# Designing a minibinder against the molybdopterin synthase sulfur carrier subunit

The target is the molybdopterin synthase sulfur carrier subunit from Acidobacteriota.

Target sequence: MRVRVLCFGMLRDVLGAEFKLDLPSGSSVARVIERCEERAPQLSTMWPRIAVAVNQAYVSRETGLVDGDEVALLPPVSGGAVSIV

Starting binder: MEAKIKPIYDEETGEIEKIILEIDGKKIILPREALKVQKTSSGPDYQAEVMFNGKRVLLPIFFKDGRAWLAMFELLENDEKVLFAGPMPELQ

Computed backbone of the complex, before any changes:
């Protein structure tokens, strides 16, 4: 199955604003987080703190996904004085 | 939890004047001075810290493709706890 991942805040700067993941059928939000951690291990302390929404609802990491789901990753934004190009 | 948003822009500058949120039927008015603004290549993101239902909360607000997204984090001494995340329909 394939899902869209939307990244916000500092996640956007590291992973890009949007990308697609191919996942085994029956995968959960936790699998999406694992794939993102693999892409950005430097953010290891951030990943437990991220709010996740699937489509229009806040969800837990055990939430199951289906093909075409939109997974939004919304981090806490602290001290955002960093200039963005 | 349901959240709706209405950004209000200054007509002369085009910059944000305030953001009106409605969360679970309660309105929160975030004037410009309450907003921390982070400029990005796809437009500004915003953040506010407020009291909500007796809790200190951090409210990051993100815009993407004409849609607005809110997260709500309860601020704890050494941590934070997610209370809400999702897209926000526009408040009428």
């Amino acid at each position: 199955m394939r899902v869209r991942v939307l990244c916000f805040g500092m996640l956007r700067d590291v992973l890009g604003a949007e990308f697609k993941l191919d996942l085994p059928s029956g995968s959960s939000v936790a699998r999406v987080i694992e794939r993102c951690e693999e892409r950005a291990p430097q953010l290891s302390t951030m990943w437990p703190r991220i709010a996740v929404a699937v489509n229009q609802a806040y969800v837990s990491r055990e939430t199951g996904l289906v093909d075409g789901d939109e997974v939004a990753l919304l981090p806490p934004v602290s001290g955002g004085a960093v200039s963005i190009v | 939890m349901e959240a709706k948003i209405k950004p209000i822009y200054d007509e002369e500058t085009g910059e944000i004047e305030k953001i009106i949120l409605e969360i679970d039927g309660k309105k929160i008015i975030l004037p410009r001075e309450a907003l921390k603004v982070q400029k990005t290549s796809s437009g500004p993101d915003y953040q506010a810290e407020v009291m909500f239902n007796g809790k200190r909360v951090l409210l990051p607000i993100f815009f993407k493709d004409g849609r607005a997204w809110l997260a709500m984090f309860e601020l704890l001494e050494n941590d934070e706890k997610v209370l809400f995340a999702g897209p926000m329909p526009e408040l009428q």

All structures and effects on binding described here come from a prediction model, not from experiments.

## The binder's strands and the target's tail

The first mutant carries Q38→A on binder strand 4, and predicted binding is essentially unchanged. The glutamine only grazes target V77, and the alanine only grazes target S78, so there seems to be little to lose. The starting binder remains the best design so far.

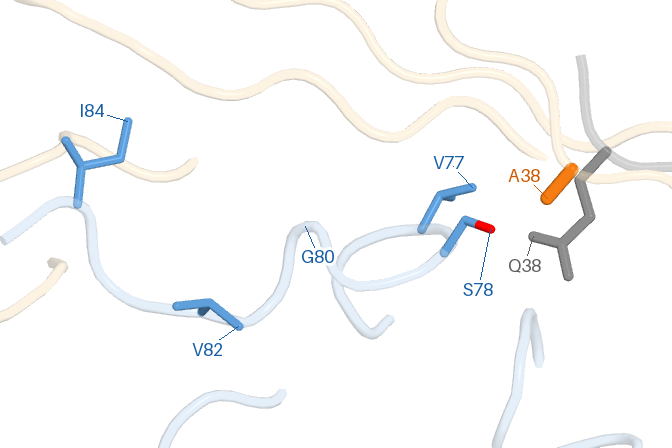
Q38→A near target V77 and S78, with the old side chain gray, the new one orange and target residues blue. In every panel, a dashed line is a polar contact in that particular model; the description keeps to bonds found in a majority of the models.

With P87→S on strand 8, predicted binding is weaker. Proline rests against target Q56, whereas serine only brushes target Q56 and Y58. The binder shifts, bringing its R67 and W69 onto target Q56, but these contacts apparently do not replace the ring's packing or rigidity. Proline stays.

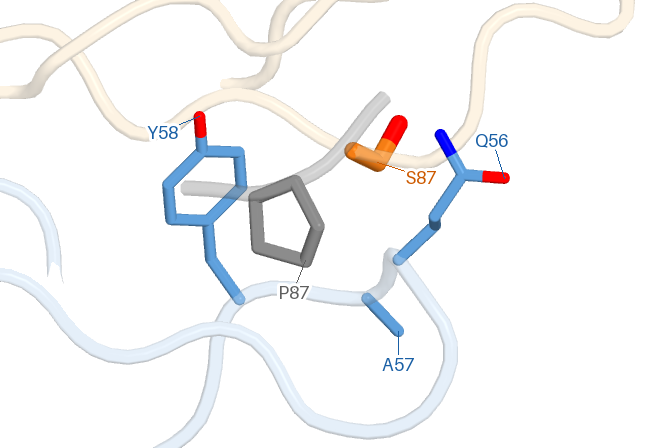
P87→S near target Q56 and Y58, with the old binder superimposed on the new pose.

Q47→I on strand 5 is expected to reduce affinity. Both side chains lie against target V77, but only glutamine can hydrogen-bond to its backbone, which may be why it is preferred. Elsewhere, binder S42 gains hydrogen bonds to target G9 and D13, while binder K64 loses target L6 and E18. Glutamine is retained.

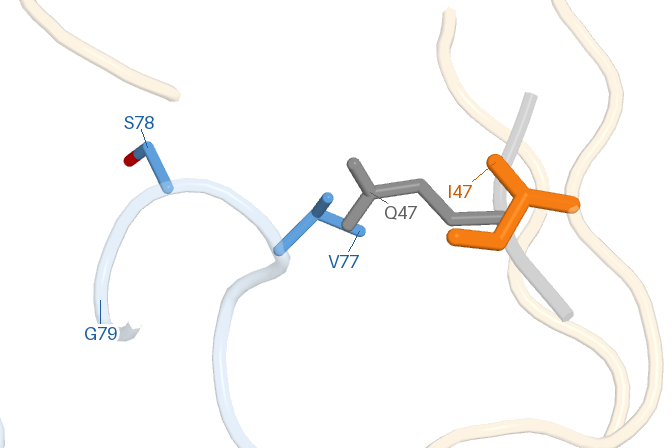
Q47→I beside target V77, S78 and G79.

P60→H on strand 6 is predicted to be highly deleterious and is dropped. Proline sits against target V77, and a larger, polar ring may not fit there. The mutant cannot be placed reliably on the target, so this remains a guess.

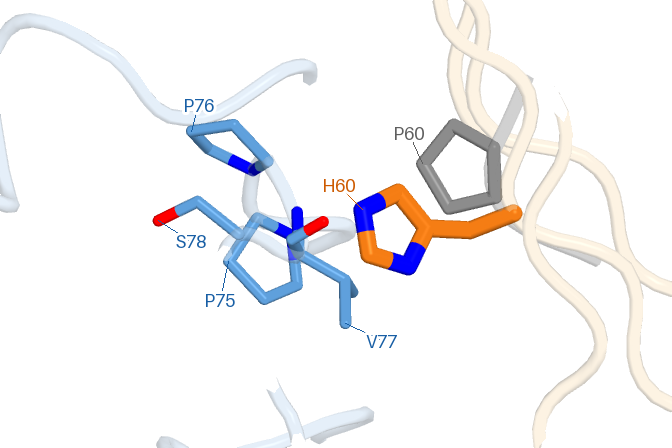
P60→H near target P76 and V77, with the mutant superimposed on the earlier design's pose.

## Around target A51, L74 and P75

F73→Y on strand 7 is expected to enhance affinity greatly. The ring still lies against target A51, P75 and P76, and the added hydroxyl hydrogen-bonds to the backbone of target A51 and L74. Satisfying backbone groups within a nonpolar patch, while keeping the ring's packing, probably explains the gain. Binder D79 also forms a salt bridge with target R49, while those from binder K64 and R67 to target E18 and E70 disappear. This mutant becomes the best design so far.

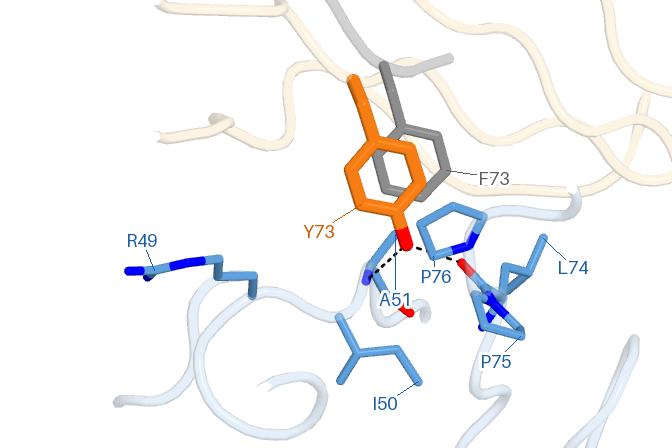
F73→Y among target A51, L74, P75 and P76.

F62→Y on strand 6 is predicted to be harmful. Either ring contacts target F8, G9, L74, P75 and V77, and tyrosine adds a hydrogen bond to the backbone of target P75. The local contacts therefore do not explain the result, though binder K64 loses target L6 and binder R67 loses its bond to target Q56. Burying this hydroxyl may cost more than its bond returns. Binder F62 stays.

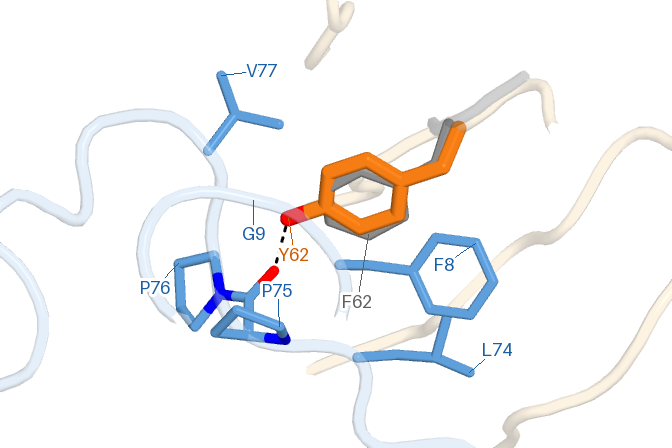
F62→Y among target F8, G9, L74, P75 and V77.

## Strand 8 and target R49 and Y58

For V50→I/V82→A, predicted binding is stronger. Binder position 50, on strand 5, has no lasting target contact with either side chain. At binder position 82, alanine keeps the contact with target A51 and the backbone hydrogen bond to target Y58, with less packing on that tyrosine in this model. Binder A85 now reaches target V52, and binder P60 meets target P76. A smaller side chain may let strand 8 settle closer, or isoleucine may improve the binder's own packing. The effects cannot be separated, and both substitutions are carried forward.

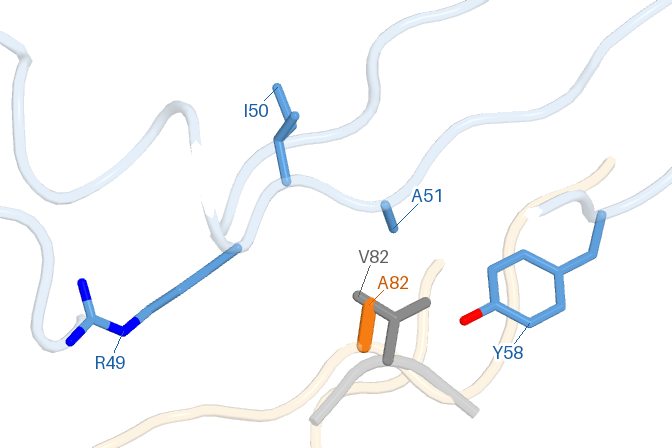
V82→A beside target A51 and Y58.

E80→Y on strand 8 is predicted to be beneficial. Glutamate touches target A81 and hydrogen-bonds to its backbone. Tyrosine instead lies against target R49, P76 and V82, and binder Y73 gains contact with target I50. A broad ring plausibly suits this surface of proline, valine and the arginine's aliphatic stem. Y80 joins the best design so far.

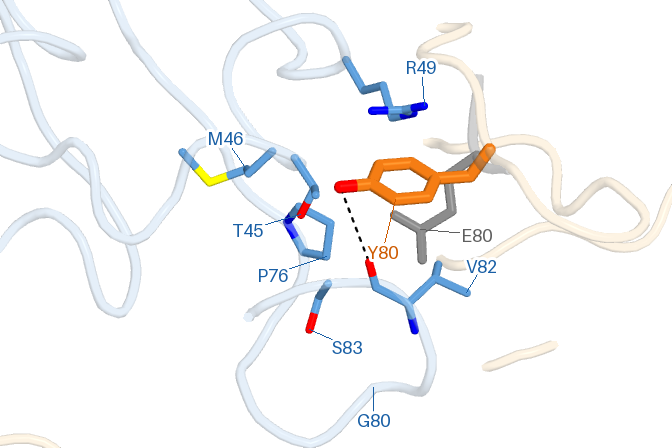
E80→Y among target R49, P76 and V82.

The F84→V mutant is inferior by the score and is set aside. Phenylalanine only skims target A51 and Y58, while valine makes fuller contact with target Y58, so the direct contacts offer no explanation. Binder K64, A71 and Y73 lose their contacts with target L6, L74 and I50, respectively, suggesting that the ring supports the interface indirectly.

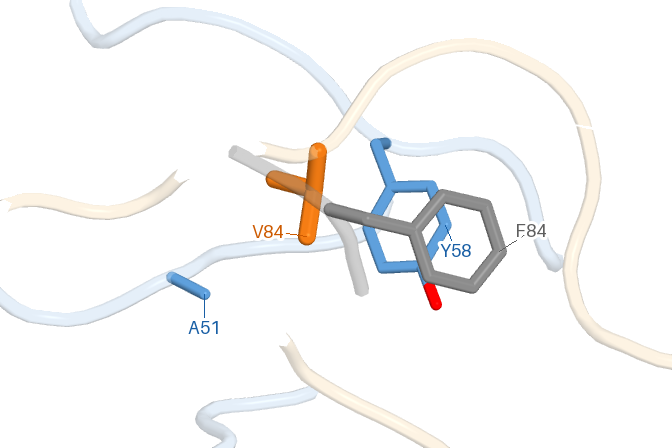
F84→V near target A51 and Y58.

## The nonpolar face from target F8 to Y58

With W69→Y/Y73→F, both on strand 7, predicted binding is much weaker. Tyrosine at binder position 69 keeps target F8 and L74 but no longer reaches target A72. Phenylalanine at binder position 73 loses the backbone hydrogen bonds to target A51 and L74, along with contact with target I50. The earlier gain from F73→Y points to the missing hydroxyl as a likely contributor, although the share due to W69→Y is unknown. Neither is kept.

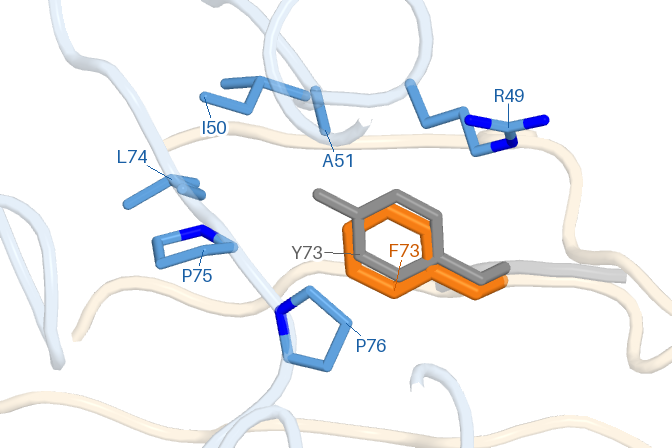
Y73→F among target I50, A51, L74, P75 and P76.

F62→L is predicted to be neutral. Leucine holds on to target F8 and L74 but gives up target G9, P75 and V77, while binder T40, S42 and F63 pick up contacts with target R12. Covering target F8 and L74 may be the main job of this position. With no clear gain, the best design so far keeps F62.

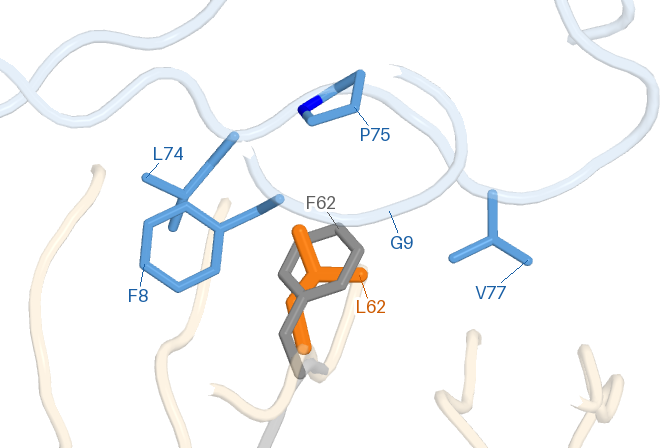
F62→L facing target F8 and L74.

F84→Y is predicted to be harmless, but offers no advantage and is not adopted. Tyrosine leans on target Y58, as valine did. Their different outcomes suggest that keeping an aromatic ring here matters more than making that contact.

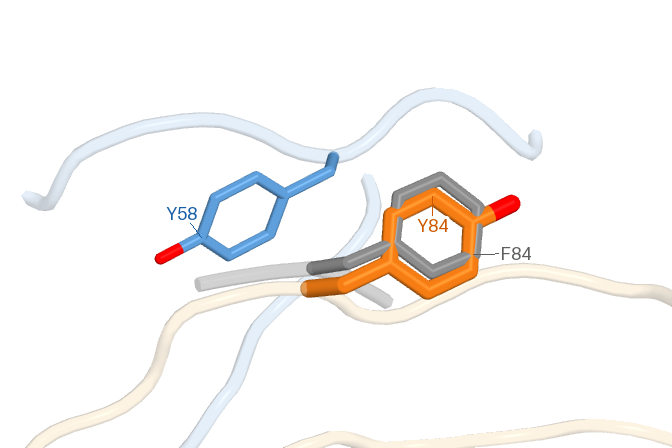
F84→Y beside target Y58.

Y73→N is expected to reduce affinity sharply, and the mutant has no dependable modelled pose. Asparagine can form hydrogen bonds, but is probably too short to reach the backbone of target A51 and L74 as tyrosine does. It also lacks a ring to cover target I50, A51, P75 and P76. Tyrosine remains.

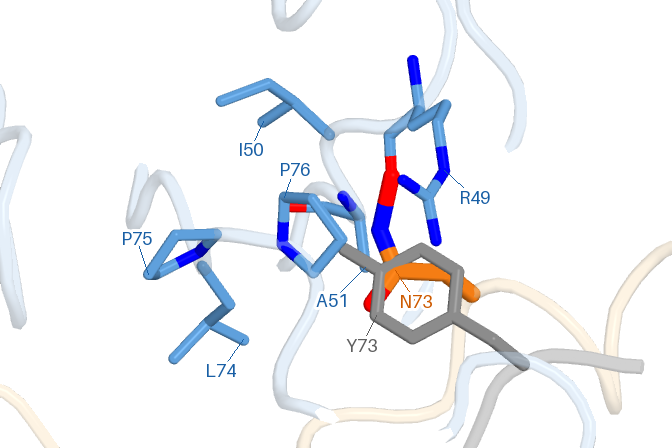
Y73→N with target I50, A51, L74, P75 and P76.

The K36→L/A85→M mutant is predicted to be deleterious. On strand 4, leucine trades lysine's hydrogen bond to the backbone of target S78 for nonpolar contact with target V77 and G79. On strand 8, alanine nestles against target A51, V52 and L74, whereas methionine merely brushes target Y58, as though too large for that space. Either change could be responsible, and both are discarded.

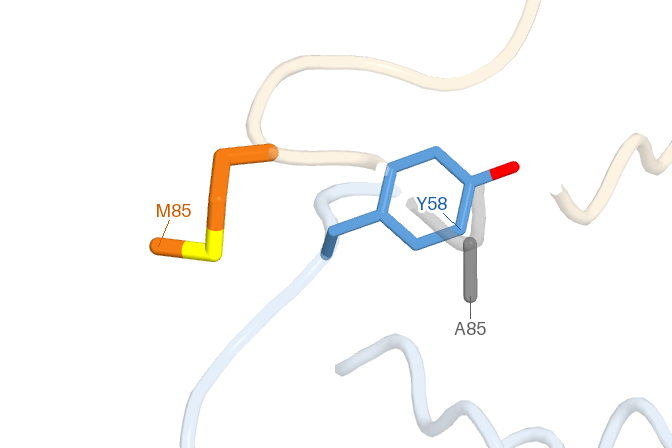
A85→M near target Y58, with the old binder superimposed on the new pose.

F62→V/L83→F is far inferior by the score and is not kept. Valine at binder position 62 reaches only target F8, losing even the contact with target L74 that leucine preserved. Binder position 83 stays at the fringe of target Y58 with either residue. Binder K64, Y73 and A85 also lose contacts. Valine may be too short for this patch, but an effect of the new phenylalanine on the binder's fold cannot be excluded.

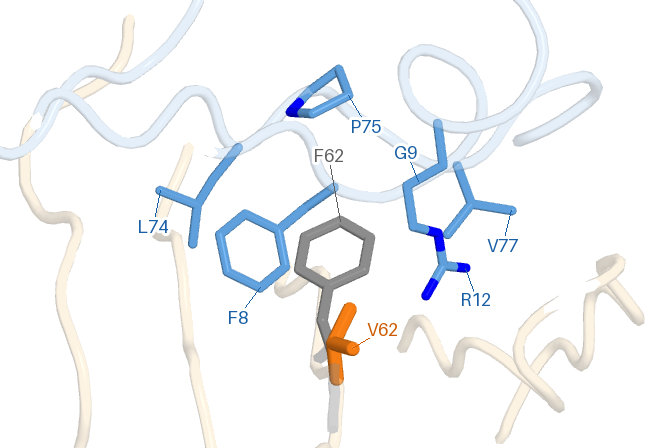
F62→V with target F8, G9, L74, P75 and V77.

For F62→L/F84→W, predicted binding is about the same. Leucine again covers target F8 and L74, and tryptophan rests on target Y58, although binder A85 loses target A51 and V52. This agrees with the tolerance already seen for leucine at binder position 62 and another aromatic ring at 84. The best design so far is unchanged.

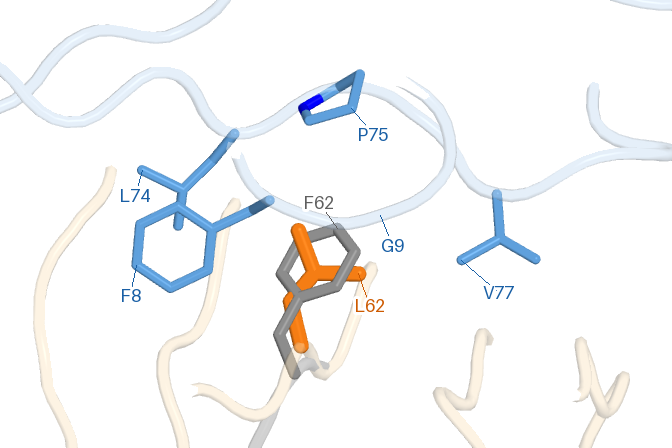
F62→L near target F8, L74 and V77.

## The rim beside target V82

L75→F on strand 7 is predicted to be neutral and is not carried forward. Leucine hardly reaches target V82, and phenylalanine makes no persistent target contact, so this position appears to lie outside the working interface.

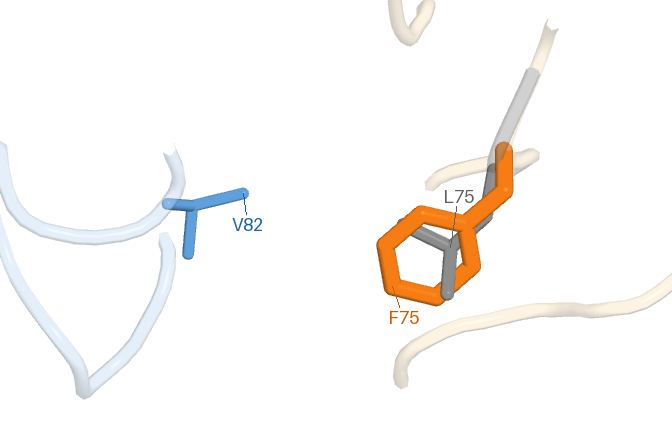
L75→F near target V82.

## What the target wants from a binder

The best design overall carries V50→I/F73→Y/E80→Y/V82→A, and its predicted binding is much stronger than that of the starting binder. Its interface is modelled with confidence.

Final binder: MEAKIKPIYDEETGEIEKIILEIDGKKIILPREALKVQKTSSGPDYQAEIMFNGKRVLLPIFFKDGRAWLAMYELLENDYKALFAGPMPELQ

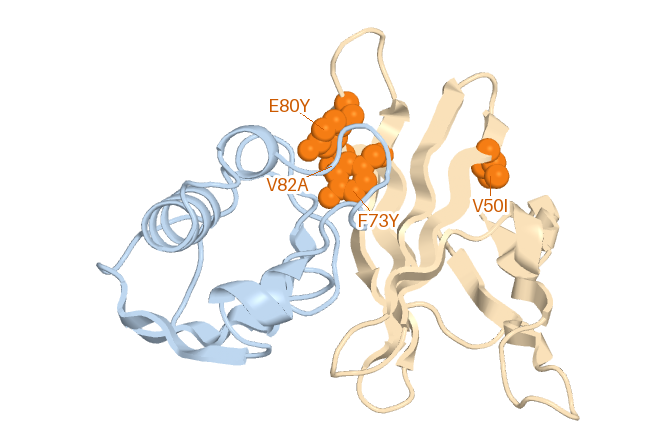
The whole final complex, with the target pale blue, the binder pale orange and side chains that differ from the start as orange spheres.

Above all, the predictions favor tyrosine at binder position 73, where the ring covers target I50, A51, P75 and P76 and the hydroxyl bonds to the target backbone. They also favor sizeable nonpolar side chains over target F8 and L74, supplied by binder W69 and by phenylalanine or leucine at 62. On strand 8, the favored pattern is tyrosine at 80 against target R49, P76 and V82, an aromatic ring at 84, and proline at 87 against target Q56. Alanines at binder positions 82 and 85 fit close to target A51, though the evidence for both comes from paired substitutions.

Along the target's tail, the predictions favor keeping binder P60 against target P76 and binder Q47 bonded to the backbone of target V77. Salt bridges from binder D45 and D79 to target R12 and R49 flank the modelled interface, but their contribution is untested.

The substitutions to avoid, by these predictions, are those that remove the ring or hydroxyl at binder position 73, or place isoleucine at 47, histidine at 60, tyrosine or probably valine at 62, valine at 84 or serine at 87. An extra hydrogen bond is not enough in itself: the same added hydroxyl is predicted to be very helpful at 73 and harmful at 62.